# A nanobody interface on a Polaromonas HPF/RaiA family protein

The nanobody covered a largely helical surface of its target, an HPF/RaiA family ribosome-associated protein from Polaromonas. One helix presented aliphatic side chains and glutamines, a neighbouring segment carried two arginines and a tryptophan, and a short loop bordered the site. All structures and binding outcomes described here were predictions, and none was tested experimentally.

Target sequence: MQVIFESRDTEGRQFQALAEQRVRFVLRRLSWLVPQANIRLSDVNGPRGGIDKRCQVEFTTQGSGRIISTATAANWRAALEGALARAARRIVRSVQRSQVRERMQPRQALFATDL

Starting nanobody: EVQLQASGGGLVQAGGSLRLSCAASGRTSSIYGMAWFRQAPGKEREFVTAINWSSGSTSYTDSVKGRFTISRDNAKNTVYLEMNSLKPEDTAVYYCATLVPRGRRPTSLDDLENYWGQGTQVTVSS

Predicted starting complex, target first:
């Protein structure tokens, strides 16, 4: 799995090692499903402060396209964790949706979905 | 809980074709997707292609696009890999893999498991 890290903010660049470690840990069972992860940090409010750190996480998935999730927080770590948690939940929900369709309508899915 | 059986490997001349198959047995109603990987001597196992089980969406590594085709037969719980225009650099052991949720309703990524089949040898002579 390749992890690409970008930060528009100089302070944010210090978080590259943490961000890569967190992504690799979160996806440790899914490395073949997500060959690439992009992490982008930015400061959305500038000098005004507050809840102004933004993290965007983009997972390139095999067979399912891209998953893009963002979070904002008062600090870089919280923004990263929020974006990772949202992206992880989207993967889990995708699996859950696939399971529900299989259990509820196996024969109907054959006629309605594949035709 | 899922067993994968890969077959169809062999020796073929460069420019030739082979068709691999991978049959799944056991708890196959929970399969999320299936994939082919390959491992050449002295190299790490690399992704080749995958198919999403419910949607049929596919993906390919760049080196095989236009030459390899993954397909599925849901009735037989089987995926196929049609390999055309084979090159010596395609020589490897080919493995099939699947991603399956642990239990009925996964709540985290830790509830997702991989199962691997035994490999089948593909040898492409120059």
């Amino acid at each position: 799995m390749q992890v690409i890290f970008e930060s528009r903010d100089t302070e944010g660049r210090q978080f590259q090692a943490l961000a890569e470690q967190r992504v690799r840990f979160v996806l440790r069972r899914l490395s073949w499903l997500v060959p690439q992860a992009n992490i982008r940090l930015s400061d959305v409010n500038g000098p005004r402060g507050g809840i102004d750190k933004r993290c965007q996480v983009e997972f390139t998935t095999q067979g399912s396209g891209r998953i893009i999730s963002t979070a904002t927080a008062a600090n870089w770590r919280a923004a990263l964790e929020g974006a990772l948690a949202r992206a992880a939940r989207r993967i889990v929900r995708s699996v859950q949706r696939s399971q529900v369709r299989e259990r509820m309508q196996p024969r109907q899915a054959l006629f309605a979905t594949d035709l | 809980e899922v067993q994968l059986q890969a077959s169809g490997g062999g020796l073929v001349q460069a420019g030739g074709s082979l068709r691999l198959s991978c049959a799944a047995s056991g708890r196959t109603s929970s399969i999320y997707g299936m994939a082919w990987f390959r491992q050449a001597p002295g190299k790490e196992r690399e992704f080749v292609t995958a198919i999403n089980w419910s949607s049929g969406s596919t993906s390919y590594t760049d080196s095989v696009k236009g030459r390899f085709t993954i397909s599925r037969d849901n009735a037989k719980n089987t995926v196929y890999l049609e390999m055309n225009s084979l090159k010596p650099e395609d020589t490897a052991v080919y493995y099939c893999a699947t991603l399956v949720p642990r239990g009925r309703r996964p709540t985290s990524l830790d509830d997702l498991e991989n199962y691997w089949g035994q490999g089948t040898q593909v040898t492409v002579s120059s």

Residues were numbered sequentially along each chain, without an antibody numbering scheme. Each mutant was made from, and compared with, the best design so far, termed the working design.

## CDR3 and CDR1 along the helix and arginine pair

S108T rendered the binder neither more nor less potent in predicted binding. Serine and threonine at this CDR3 position both only grazed target Val92. A backbone hydrogen bond appeared between binder Gly103 and target Gln99, without evident benefit, and serine was retained.

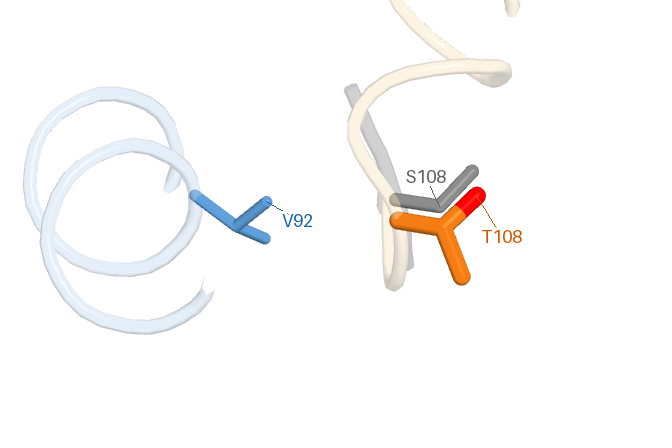
S108T beside target Val92, with the old side chain in gray, the new one in orange and target residues in blue. Only one of the repeated predictions is pictured each time, with dashes for its possible hydrogen bonds; the text follows the consensus of the predictions, so the two can differ.

The binder with Y32H was predicted to underperform the working design. In CDR1, Tyr32 had hydrogen-bonded to target Ser94 and rested against Val95 and Ser98, whereas histidine scarcely reached the two serines. The smaller, more polar ring probably covered the helix less well, and tyrosine stayed.

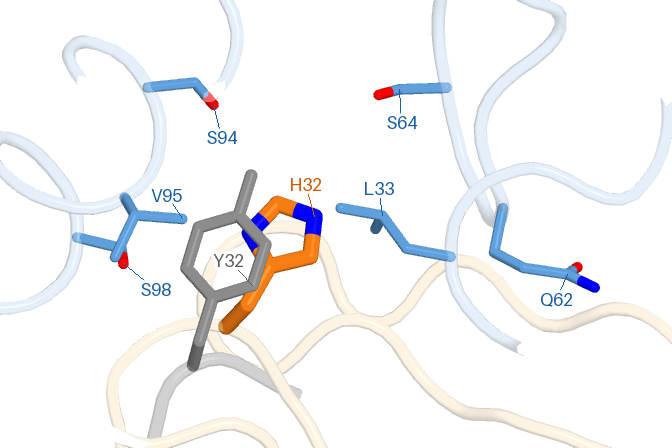
Y32H with target Leu33, Ser94, Val95 and Ser98 among the surrounding residues.

With D110G swapped in, the nanobody ended up a weaker predicted binder. Asp110 in CDR3 had formed salt bridges with target Arg28 and Arg29; glycine made no lasting contact, and the backbone of binder Arg104 lost its hydrogen bond to target Gln99. Removal of the charge pairing was the likely cause, and aspartate was kept.

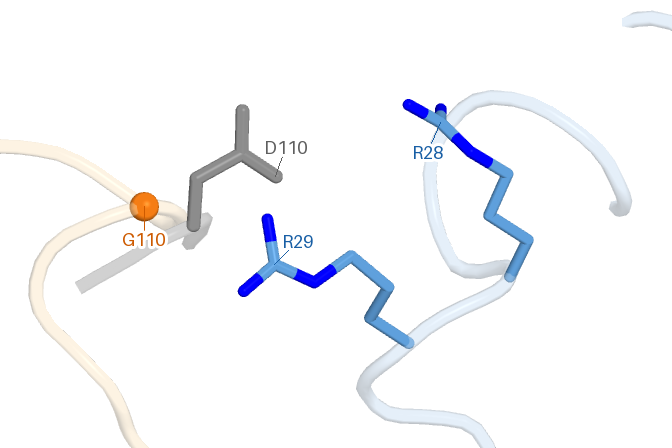
D110G with target Arg28 and Arg29.

R104Y was flagged as probably neutral for predicted affinity and was not adopted. Tyrosine preserved this CDR3 position's backbone hydrogen bond to target Gln99 and added packing against target Arg103, while binder Ser54 gained a hydrogen bond to target Ser98. A contact made through the backbone may have left the side chain free to vary.

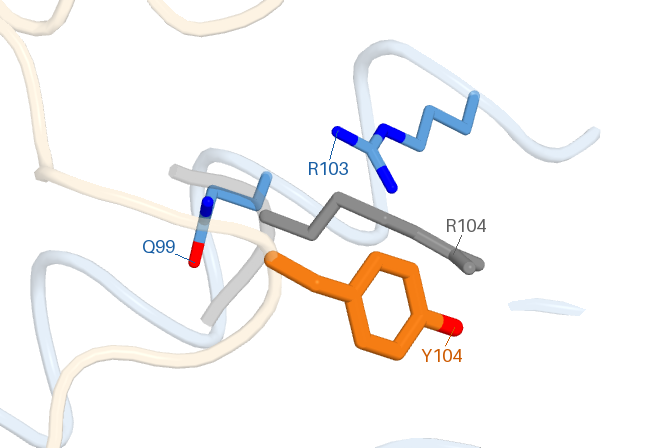
R104Y with target Gln99 and Arg103.

Benchmarked against the working design, the R105F mutant ranked about equally for predicted binding. The CDR3 arginine had only brushed target Gln99, while phenylalanine lay against Gln96. An aromatic ring on this polar side chain apparently offered little, so arginine remained.

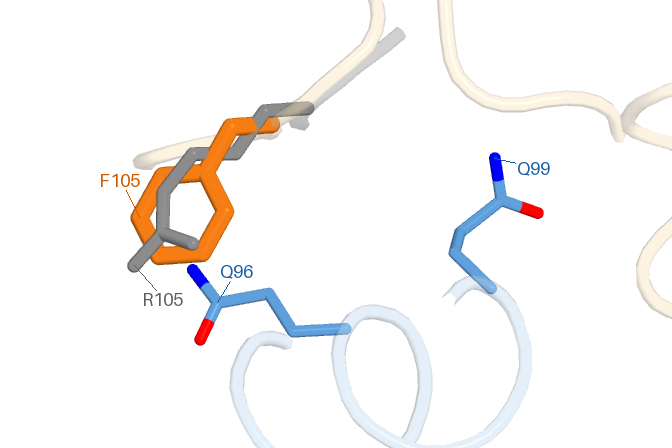
R105F with target Gln96 and Gln99.

## The end of CDR3 at the arginine-bearing loop

The N114Y mutant showed reduced binding in the model and was set aside. Binder Asn114 had hydrogen-bonded to target Trp32 and the backbone of Arg29. Tyrosine kept both bonds and added packing against target Arg29 and Leu30, so the contacts did not explain the loss.

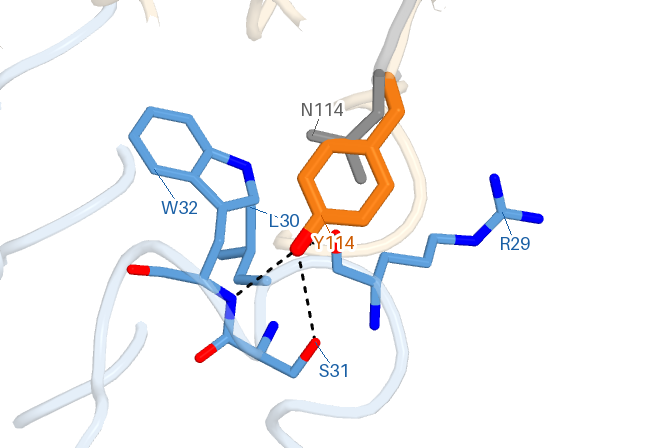
N114Y with target Arg29, Leu30, Ser31 and Trp32.

N114R rendered the binder far less potent in predicted binding. The mutant could not be placed reliably on the target, leaving the fate of asparagine's two hydrogen bonds unknown. Together with the tyrosine result, this suggested that the position tolerated large side chains poorly, and Asn114 was retained.

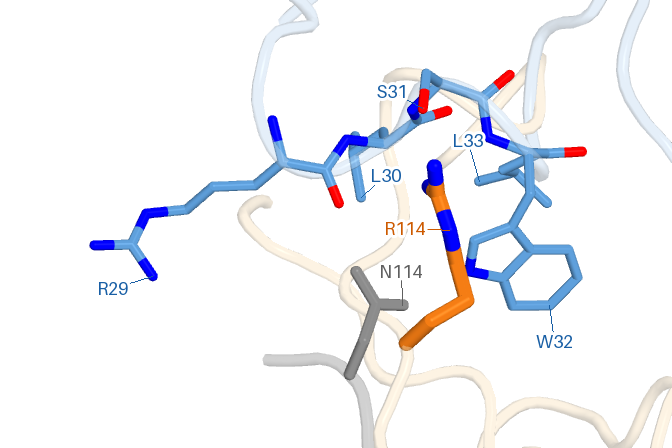
N114R laid onto the earlier design's pose, with target Arg29, Leu30, Ser31, Trp32 and Leu33.

The binder with D110T fell short of the working design in computed binding. Threonine gave up both salt bridges and only skimmed target Arg29; the pose shifted, and binder Arg104 lost its backbone bond to target Gln99. A neutral hydroxyl seemed no substitute for the carboxylate, which was kept.

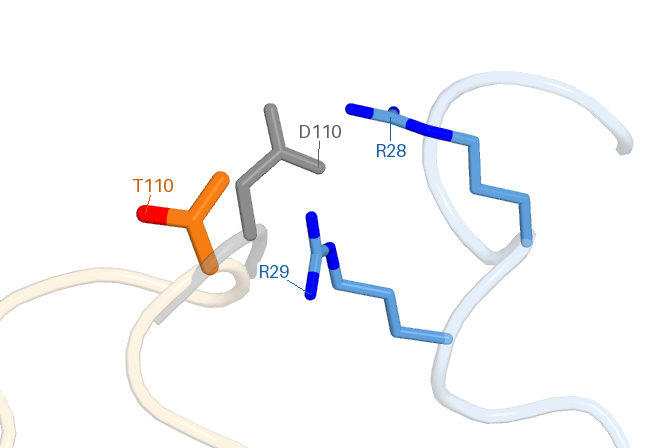
D110T with target Arg28 and Arg29.

## CDR3 across the helix face and its charged margins

Swapping in P101L produced a stronger predicted binder, which became the working design. Leucine lay against target Val95 and Gln99, as proline had, while binder Ser59 lost a hydrogen bond to target Gln62. The contacts alone did not account for the gain, although leucine may have fitted the same patch more fully or relaxed the loop's backbone.

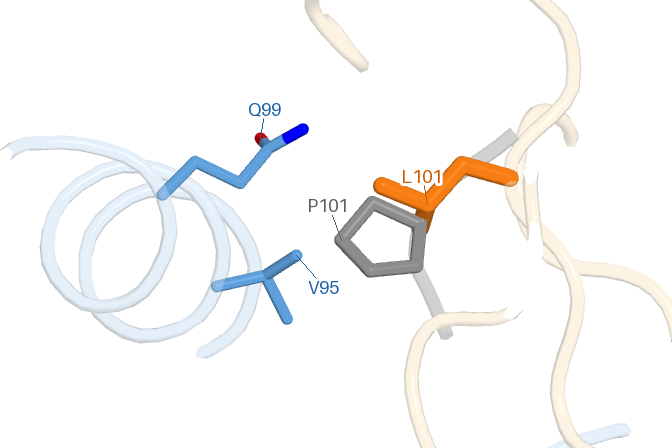
P101L with target Val95 and Gln99.

T107D was flagged for a loss of predicted affinity and was not carried forward. Threonine had barely met target Val92, whereas aspartate contacted Arg89, formed a salt bridge with Arg93 and bonded through its backbone to Gln96. Nearby contacts were rearranged: binder Arg104 and Pro106 lost their backbone hydrogen bonds to the helix, while Arg105 gained one. This rearrangement, or the cost of desolvating a charge, may have outweighed the new salt bridge.

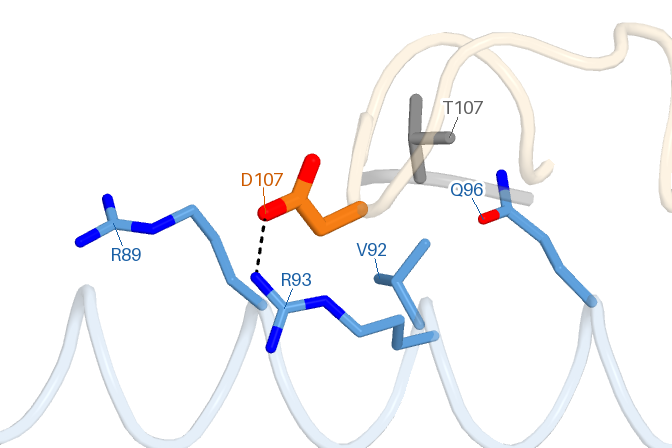
T107D, with the old binder laid onto the new pose, beside target Arg89, Val92, Arg93 and Gln96.

Measured against the working design by prediction, the R102D mutant ranked far lower for binding. Binder Arg102 had sat near the like charge of target Arg29, yet aspartate found no stable partner, and the pose shifted. Arginine may have supported the loop's conformation in a way its target contacts did not reveal, and it was retained.

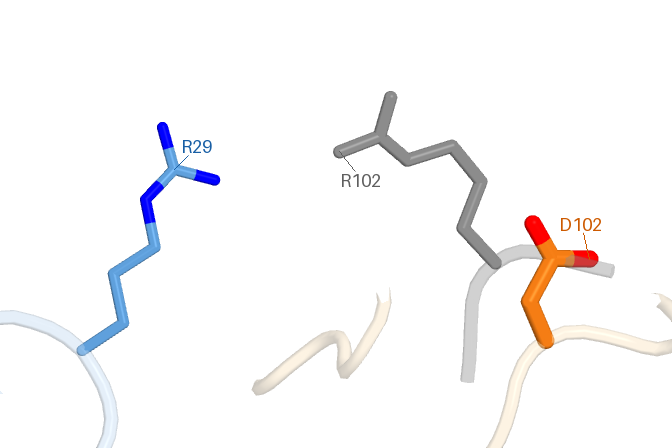
R102D with target Arg29.

The P106I mutant showed improved binding in the model. Proline had contacted target Val95 and made a backbone hydrogen bond to Gln96; isoleucine kept both interactions and also reached Val92. The backbone bond of binder Arg104 moved from target Gln99 to Gln96. Fuller coverage of the two valines by a branched hydrophobic side chain plausibly explained the gain, and P106I joined P101L in the working design.

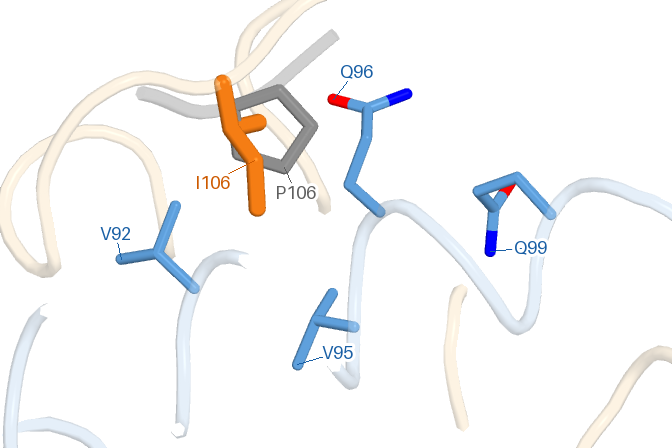
P106I with target Val92, Val95, Gln96 and Gln99.

In this new background, D110T rendered the binder less potent in predicted binding. Aspartate had held a salt bridge with target Arg28 and a backbone hydrogen bond to Arg29, and threonine left only a glancing contact with Arg29. The preference for an acidic residue thus appeared to survive the changes elsewhere in CDR3, and Asp110 stayed.

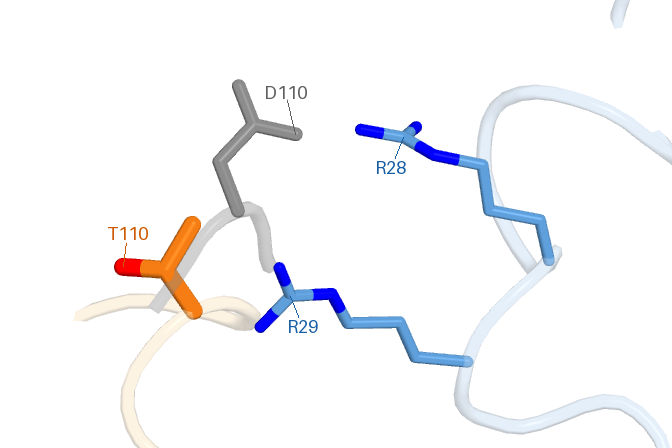
D110T shown beside target Arg28 and Arg29.

## Around the target's tryptophan and C-terminal tail

The binder with I51L matched the working design in predicted binding. Neither side chain at this CDR2 position engaged the target steadily, consistent with the lack of effect, and the replacement was not adopted.

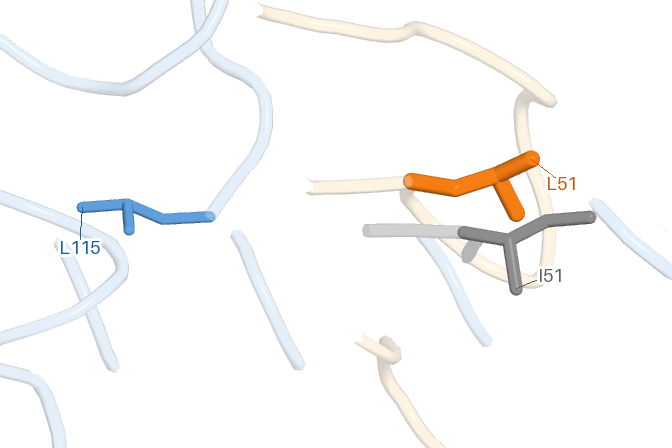
I51L with target Leu115.

With L99I swapped in, the nanobody ended up a stronger binder in the model. At the start of CDR3, leucine had rested on target Leu30 and Trp32, and isoleucine extended this contact to Leu33. Binder Tyr32 also gained contact with target Leu33, binder Asn52 with target Asp114, and the backbone of binder Gly103 with target Gln99, although Arg104 lost its bond to target Gln96. Branching closer to the backbone may have suited this hydrophobic patch better, and L99I was carried forward.

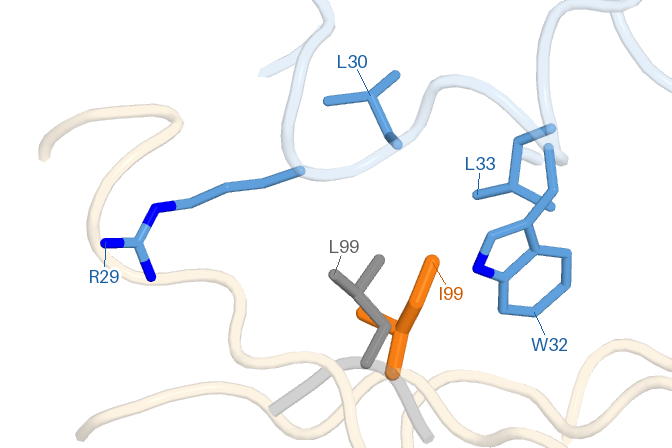
L99I with target Arg29, Leu30, Trp32 and Leu33.

G33V was flagged as making little difference to predicted affinity. Glycine in CDR1 had hardly touched target Trp32, whereas valine nestled against Trp32, Leu33 and Leu115. Binder Tyr32, however, lost contact with target Leu33, and binder Asn52 with target Asp114 and Leu115. The gains and losses may have cancelled, and glycine was retained.

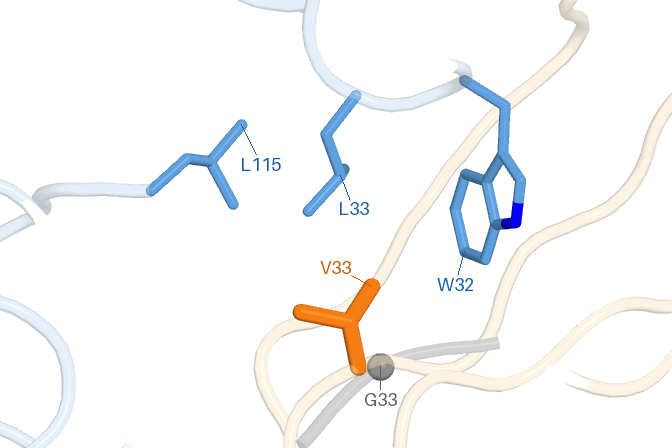
G33V with target Trp32, Leu33 and Leu115.

## The interface as a whole

The best design carried L99I/P101L/P106I. It ranked far above the starting nanobody for predicted binding, and its interface was modelled with confidence.

Final nanobody: EVQLQASGGGLVQAGGSLRLSCAASGRTSSIYGMAWFRQAPGKEREFVTAINWSSGSTSYTDSVKGRFTISRDNAKNTVYLEMNSLKPEDTAVYYCATIVLRGRRITSLDDLENYWGQGTQVTVSS

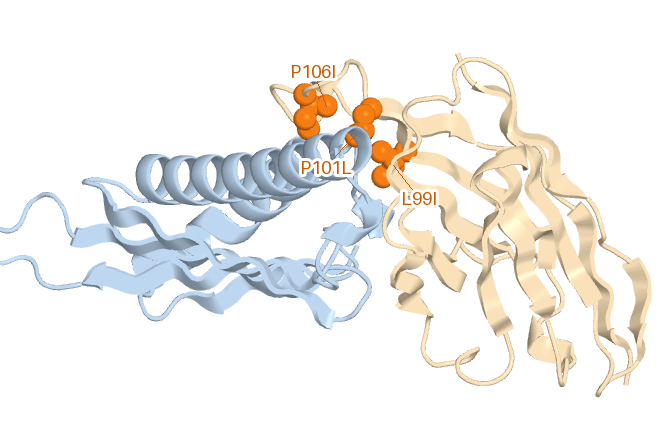
The final complex, with the target in pale blue, the binder in pale orange and side chains that differ from the start as orange spheres.

The predictions favored branched aliphatic side chains where CDR3 met the target's hydrophobic surfaces: Ile99 on target Leu30, Trp32 and Leu33, Leu101 on target Val95, and Ile106 on target Val92 and Val95. Binder Leu109 and Leu112 extended this packing, and framework Phe37 lay against target Trp32, although none of these three was varied. Around that core, the models preferred the binder's aromatic Tyr32, its acidic Asp110 facing target Arg28 and Arg29, and its compact, polar Asn114 at the backbone of target Arg29.

The predictions disfavored histidine at binder position 32, removal of the charge at 110, bulky residues at 114, and aspartate at 102 or 107 despite the target arginines nearby. The replacements tried at binder positions 33, 51, 104, 105 and 108 made little difference. Added contacts alone were a poor guide, since the favored replacements all refined packing that already existed.